The starting design was a 64-residue minibinder modelled against a DUF3990 domain-containing protein, of which the sequence below may be a single domain.

Target sequence: MEKQNLFTEEELAKVTDEAERKHLIECAQDKSKIDMKYMEIMSKYDLWEKGKRSRYFHATTHENAKKIMQDGVIRKGMDGGVYICKQPLEAARFVAIRGHETGTIFEVELEERKIVEAHDHNEAFFGCKAYMYMDDIPTAKIVKMSRYSTEQEDDKE

Starting binder sequence: SVDELMKLFLKVEDEYLDSLPEEERDEENDKIVMYKEGDKYKVFFPNGVILELDKDGKISIKKQ

Folding the sequences together gives this model.
């Protein structure tokens, strides 16, 4: 059997088209392969609202974090998703590299079936993989919030 | 609800930070944390205020 744990064998058996089933398995083994065909298959067989949830991190500016808390949601960007990382400091680096020395880190619990590997960042330069959650993130999925600053130890008189 | 907790959090945060000298606000803001513990949410402020949302959706404010 193919090694993956995104879908159960019962669910895969219900995907009666062999090519569609194979594509789901390939995407489950490698999130960089998730594409529009994956999304069509997931909707066709009603597979979106099930499966494993895992912890990821989303960082943003303090100002935008207040807007998120007021709105009750982390909204998708123009790329069709919300950028997330597996480690909090990885997420914070993306905000810091844009010139922001302070920010907020949201730890979120998200459905793995809605997470793709982001292709538009330099993994070697950032030292990490980035991911994208393919939906808005309601604040009910936030399990921790903390703030950070990058200039504290250099503040000498 | 979580949404109600978030709005209360912002209100209590604004009141707390407004009570501080402007130059201390960013550092003190870094010390505020919210996390989910089991079925509850807790928000901790440096002045000892604690906001809680329990599993039944009831929100409480405490001060230590």
């Amino acid at each position: 059997m193919e090694k993956q744990n995104l879908f159960t064998e019962e669910e895969l058996a219900k995907v009666t088209d062999e090519a569609e089933r194979k594509h789901l398995i390939e995407c489950a083994q490698d999130k960089s392969k998730i594409d529009m065909k994956y999304m069509e298959i997931m909707s066709k067989y009603d597979l979106w609202e099930k499966g494993k949830r895992s912890r990821y991190f989303h960082a943003t500016t303090h100002e935008n974090a207040k807007k998120i808390m007021q709105d009750g949601v982390i909204r998708k960007g123009m790329d069709g998703g919300v950028y997330i990382c597996k480690q909090p400091l990885e997420a914070a680096r993306f905000v810091a590299i844009r010139g922001h020395e302070t920010g907020t880190i949201f730890e979120v619990e998200l459905e793995e079936r809605k997470i793709v590997e982001a292709h538009d960042h330099n993994e070697a330069f950032f030292g990490c993989k980035a991911y994208m959650y393919m939906d808005d993130i309601p604040t009910a999925k936030i399990v921790k919030m903390s703030r950070y600053s990058t200039e504290q130890e250099d503040d000498k008189e | 609800s979580v949404d109600e907790l978030m709005k209360l959090f912002l209100k209590v945060e604004d009141e707390y930070l407004d009570s501080l000298p402007e130059e201390e606000r960013d550092e003190e803001n870094d010390k505020i944390v919210m996390y989910k513990e089991g079925d509850k949410y807790k928000v901790f402020f440096p002045n000892g205020v604690i906001l809680e949302l329990d599993k039944d959706g009831k929100i409480s404010i405490k001060k230590q």

The binder's first helix lay across a helical patch of the target, with Val2, Met6, Phe9 and Leu10 covering target Lys66, Met69, Gln70, Thr139, Ala140 and nearby Met145. Binder Asp3 hydrogen-bonded to target Thr139, and binder Asp14 formed a salt bridge with target Lys66. From the second helix, Asn29 and Asp30 met the target around Arg147 and Tyr148.

The binder's first strand paired with a target strand, through backbone hydrogen bonds from Met34 to target Met145 and from Lys36 to target Val143. Tyr41, on the second strand, hydrogen-bonded to the target backbone at Ala140 and Ile142.

All structures and changes in binding described here came from computation, not measurement. Each trial made one substitution in the template, meaning the best design up to that point.

## Trial 1: Tyr35 to Phe

Changing binder Tyr35 to Phe had a neutral predicted effect, and the starting design remained the template. Both rings rested against target Lys144 from the first strand. Phe lacks only the hydroxyl of Tyr, so that group appeared to add little in this setting.

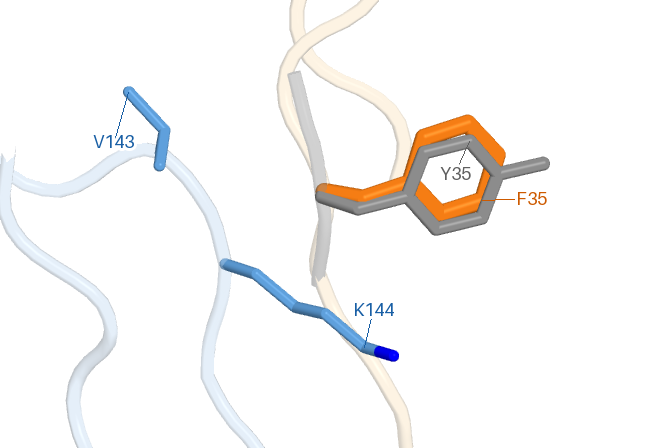
Tyr35 to Phe, with the old side chain in gray, the new one in orange, and target Val143 and Lys144 in blue. Dashes in these pictures mark polar contacts in a single prediction; the text counts only contacts that most of the models share.

## Trial 2: Glu13 to Pro

The predicted effect of Glu13 to Pro, in the binder's first helix, was negative. Glu13 had only grazed target His62 and Lys66, and the variant could not be placed reliably on the target. Proline lacks the backbone amide hydrogen that a helix uses for bonding, so it may have distorted a segment carrying much of the interface.

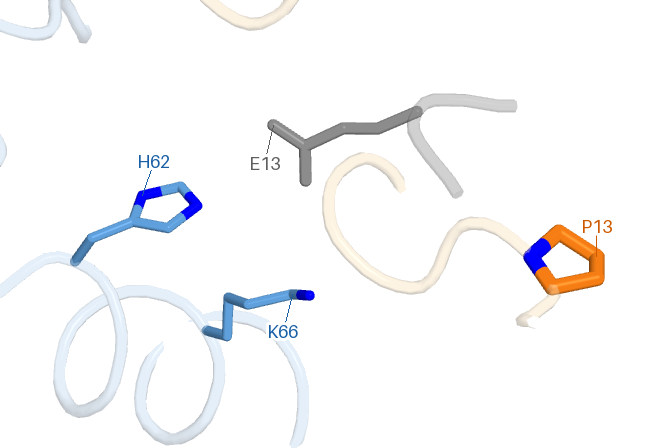
Glu13 to Pro, overlaid on the template's pose, with target His62 and Lys66.

## Trial 3: Lys36 to Arg

Binder Lys36 was changed to Arg, with a negative predicted effect. The lysine had lain against target Val143 and shared a backbone hydrogen bond with it, whereas the variant's position was uncertain. Since the charge was preserved, the bulkier end of arginine may have fitted poorly beside the paired strands.

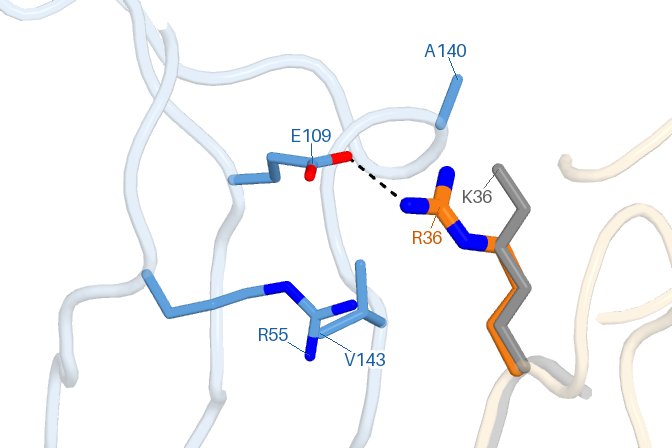
Lys36 to Arg, with target Arg55, Glu109, Ala140 and Val143.

## Trial 4: Glu13 to Asp

For binder Glu13 to Asp, the predicted effect was negative. No dependable arrangement emerged to compare with glutamate's light contact with target His62 and Lys66. Aspartate keeps the charge but is shorter and less favorable in a helix. A less stable first helix would fit both this result and the one with proline.

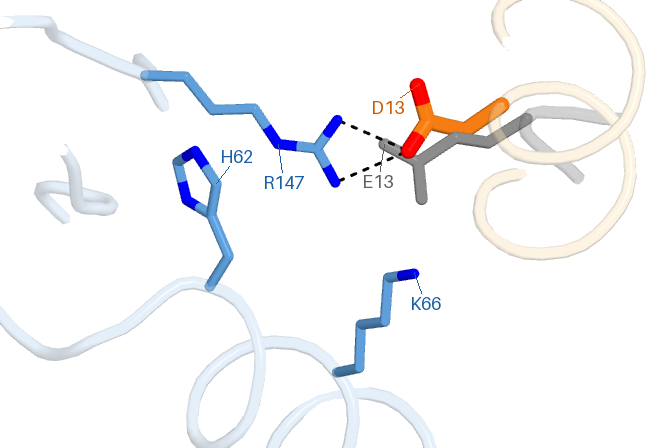
Glu13 to Asp, with target His62, Lys66 and Arg147.

## Trial 5: Asp30 to Arg

Asp30 to Arg, in the binder's second helix, had a positive predicted effect, and the variant became the template. Aspartate had sat against target Arg147 and Tyr148. Arginine kept those contacts, extended to target Ser149 and formed a salt bridge with target Glu151. The gain could have come from longer reach, the new charge pair or removal of the acidic group, which this trial alone could not separate.

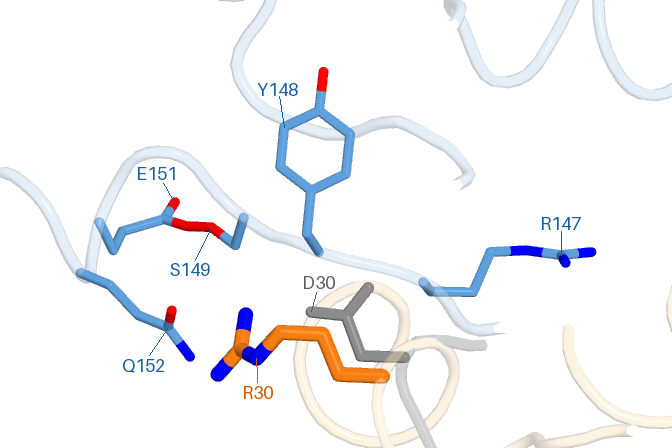
Asp30 to Arg, with target Arg147, Tyr148, Ser149, Glu151 and Gln152.

## Trial 6: Val33 to Met

Changing Val33 to Met in the binder's first strand gave a negative predicted effect. Valine had made only marginal contact with target Lys144, Met145 and Ser146, while methionine settled against Lys144. That closer contact did not explain the loss. One possibility was that valine, which branches at its beta carbon, supported the strand's shape better.

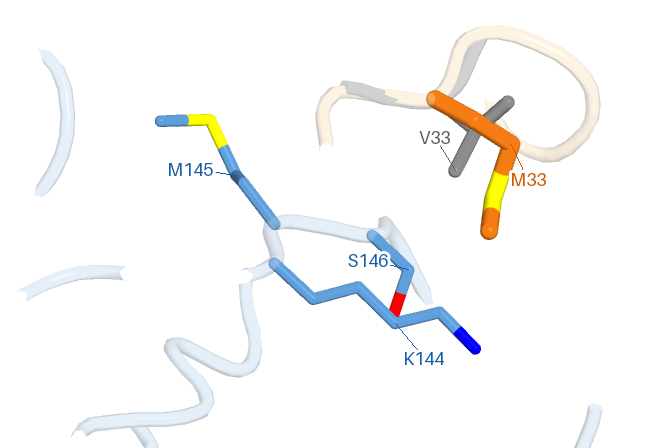
Val33 to Met, with target Lys144, Met145 and Ser146.

## Trial 7: Val2 to Met

The predicted effect was negative when binder Val2 was changed to Met. At the start of the first helix, valine had fitted against target Thr139 and Ala140. The variant's placement was too uncertain to assign contacts, but the longer side chain may have needed more room than this spot offered.

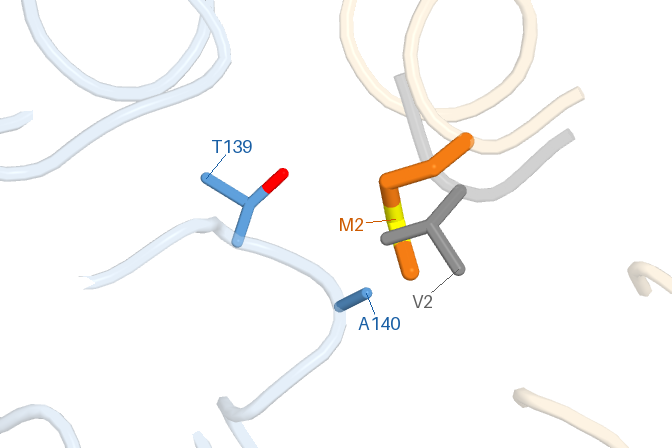
Val2 to Met, with target Thr139 and Ala140.

## Trial 8: Val2 to Phe

Binder Val2 to Phe produced a strongly negative predicted effect. In place of valine's fit against target Thr139 and Ala140, there was no trustworthy model of the bound state. A rigid ring would plausibly be harder to accommodate than flexible methionine, in keeping with the larger penalty.

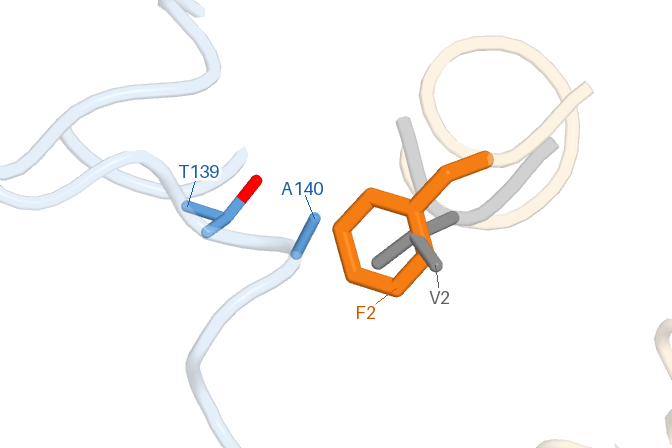
Val2 to Phe, with target Thr139 and Ala140.

## Trial 9: Tyr35 to Phe

Tyr35 to Phe was repeated on the template carrying Arg30, and its predicted effect was negative. The ring still lay against target Lys144, and binder Val33 gained contact with that lysine, so the contacts offered no clear cause. Tyr35 stayed, since removing its hydroxyl had been neutral in one background and harmful in another.

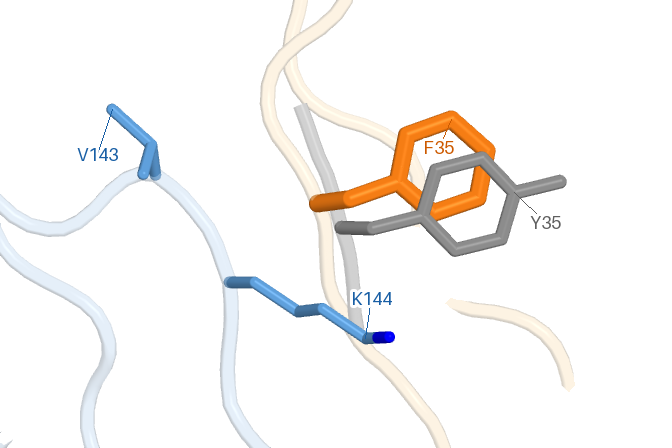
Tyr35 to Phe, with target Val143 and Lys144.

## Trial 10: Tyr41 to Arg

Changing Tyr41 to Arg, on the binder's second strand, had a large positive predicted effect, and Arg41 joined Arg30 in the template. Both tyrosine and arginine hydrogen-bonded to the backbone of target Ala140 and Ile142, so the gain involved no new partners. Arginine's charged, flexible side chain has several hydrogen-bond donors, which may have suited backbone carbonyl oxygens better than a single hydroxyl on a rigid ring.

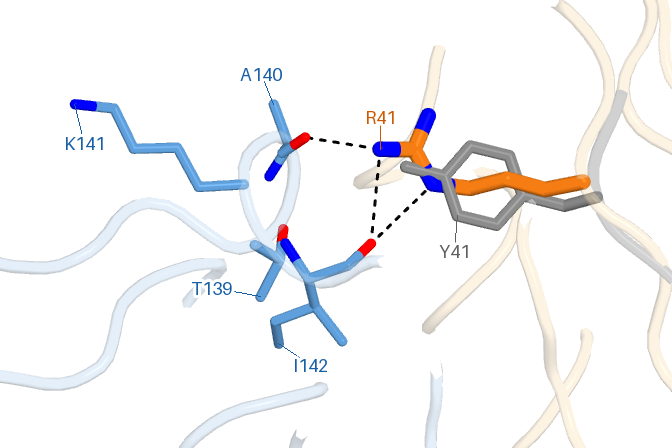
Tyr41 to Arg, with target Thr139, Ala140, Lys141 and Ile142.

## Trial 11: Val2 to Tyr

With binder Val2 changed to Tyr, the predicted effect was strongly negative. Tyrosine retained valine's contact with target Ala140 but lost Thr139, and binder Asp3 also lost its hydrogen bond to that threonine. This suggested that the large ring had nudged the start of the helix out of place.

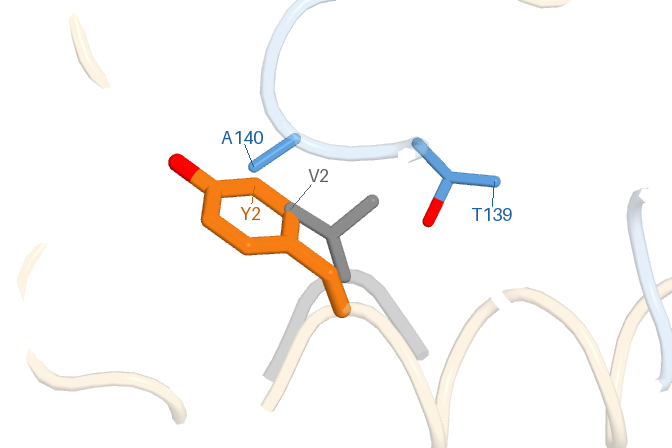
Val2 to Tyr, with target Thr139 and Ala140.

## Trial 12: Met6 to Ile

Met6 to Ile, in the binder's first helix, had a large negative predicted effect. Methionine had touched target Met69, Thr139 and Met145, spanning the helical patch and the strand. The variant could not be positioned with any certainty. Isoleucine is also hydrophobic but is shorter and branched near the backbone, so the site probably depended on methionine's reach and flexibility.

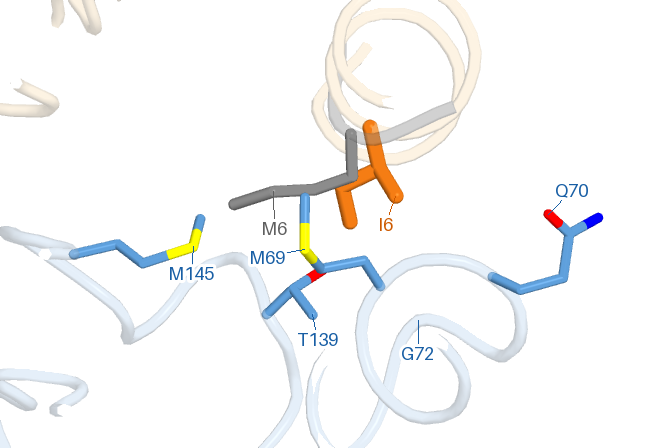
Met6 to Ile, overlaid on the template's pose, with target Met69, Gln70, Gly72, Thr139 and Met145.

## Trial 13: Val33 to Ile

The predicted effect of binder Val33 to Ile was negligible, and the template kept valine. Isoleucine leaned on target Lys144, where valine had only skimmed Lys144, Met145 and Ser146. Methionine had made the same contact and fared worse, which pointed to beta branching as more useful here than added contact.

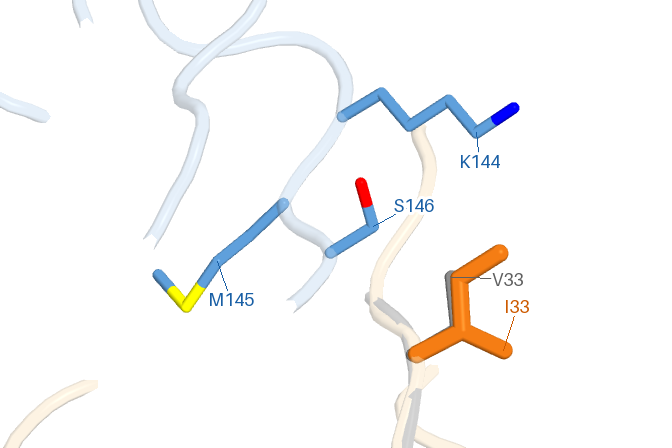
Val33 to Ile, with target Lys144, Met145 and Ser146.

## Trial 14: Asn29 to Met

Asn29 was changed to Met in the binder's second helix, and the positive predicted effect made this the new template. Asparagine had hydrogen-bonded to target Arg147 in the starting design, but by this stage it only brushed that residue and target His62. Methionine made fuller contact with both. Its long nonpolar side chain may have fitted better along the histidine ring and the arginine's carbon chain.

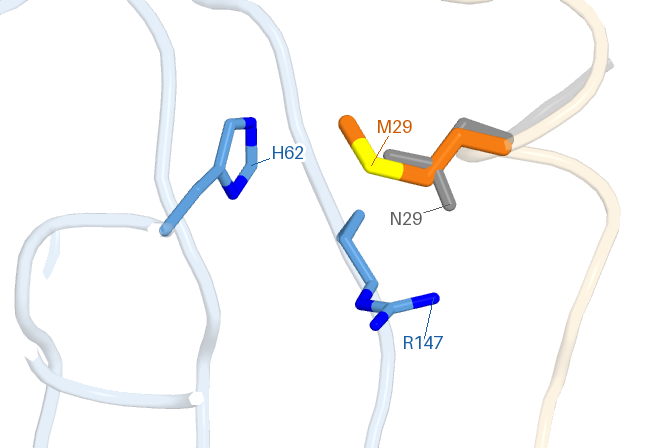
Asn29 to Met, with target His62 and Arg147.

## Trial 15: Arg30 to Leu

Binder Arg30 to Leu was neutral in its predicted effect, so arginine was retained. Each side chain lay along target Arg147, Tyr148 and Ser149, and the salt bridge to target Glu151 was already absent from this template. Because an uncharged residue did about as well, covering this stretch probably mattered more than positive charge.

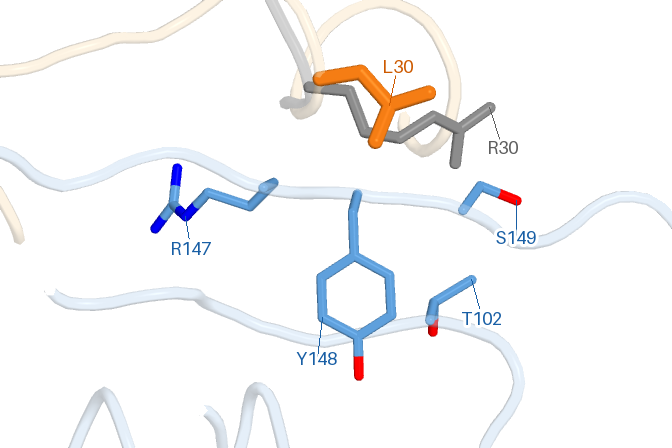
Arg30 to Leu, with target Thr102, Arg147, Tyr148 and Ser149.

## Trial 16: Val2 to Phe

Val2 to Phe was tried on the template carrying Met29, Arg30 and Arg41, and the predicted effect was strongly negative. Phenylalanine kept valine's contacts with target Thr139 and Ala140, but binder Met34 lost contact with target Lys144. Making room for the ring may have shifted the binder, although that change hardly explained the size of the penalty.

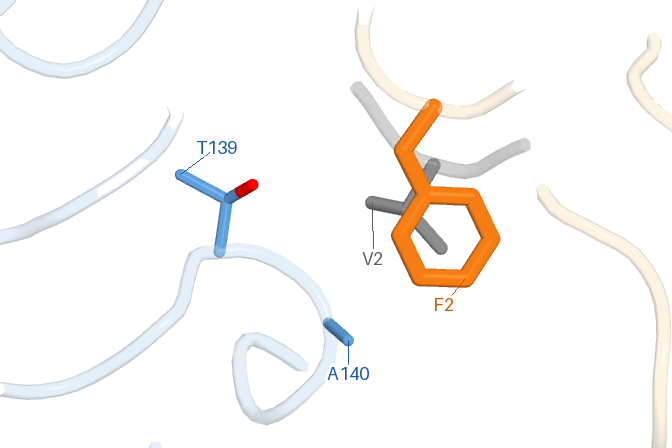
Val2 to Phe, with target Thr139 and Ala140.

## The final design

The best design carried Asn29 to Met, Asp30 to Arg and Tyr41 to Arg. Its predicted binding was far better than that of the starting design, and its interface was modelled with confidence.

Final binder sequence: SVDELMKLFLKVEDEYLDSLPEEERDEEMRKIVMYKEGDKRKVFFPNGVILELDKDGKISIKKQ

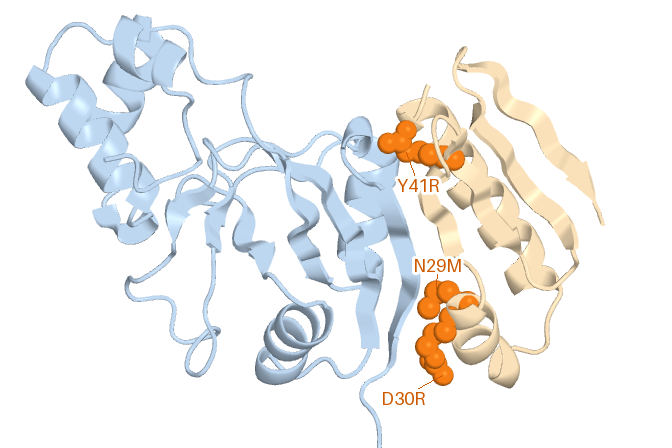
The whole final complex, with the target in pale blue, the binder in pale orange and the side chains that differ from the start as orange spheres.

## What this target wants from a binder

The predictions favored a hydrophobic face on the binder's first helix: compact Val2 against target Thr139 and Ala140, flexible Met6 reaching target Met69, Thr139 and Ile142, and Phe9 and Leu10 around target Met69. They also favored glutamate at binder position 13, which formed a salt bridge with target Arg147 in the final model.

Along the first strand, the best design kept the backbone pairing of Met34 and Lys36 with target Met145 and Val143, with a beta-branched residue at 33 and tyrosine at 35 beside target Lys144. Binder Phe9, Leu10 and Met34 were never varied, so their roles rested on modelled contacts alone. The largest predicted gain came from arginine at binder position 41, bonding to the backbone of target Ala140 and Ile142. In the second helix, methionine was favored at 29 against target His62 and Arg147, and either arginine or leucine at 30 along target Arg147 to Ser149.

The predictions weighed most heavily against aromatic rings at binder position 2 and isoleucine at 6. They also disfavored methionine at 2 or 33, proline or aspartate at 13, arginine at 36 and, in one of two backgrounds, phenylalanine at 35.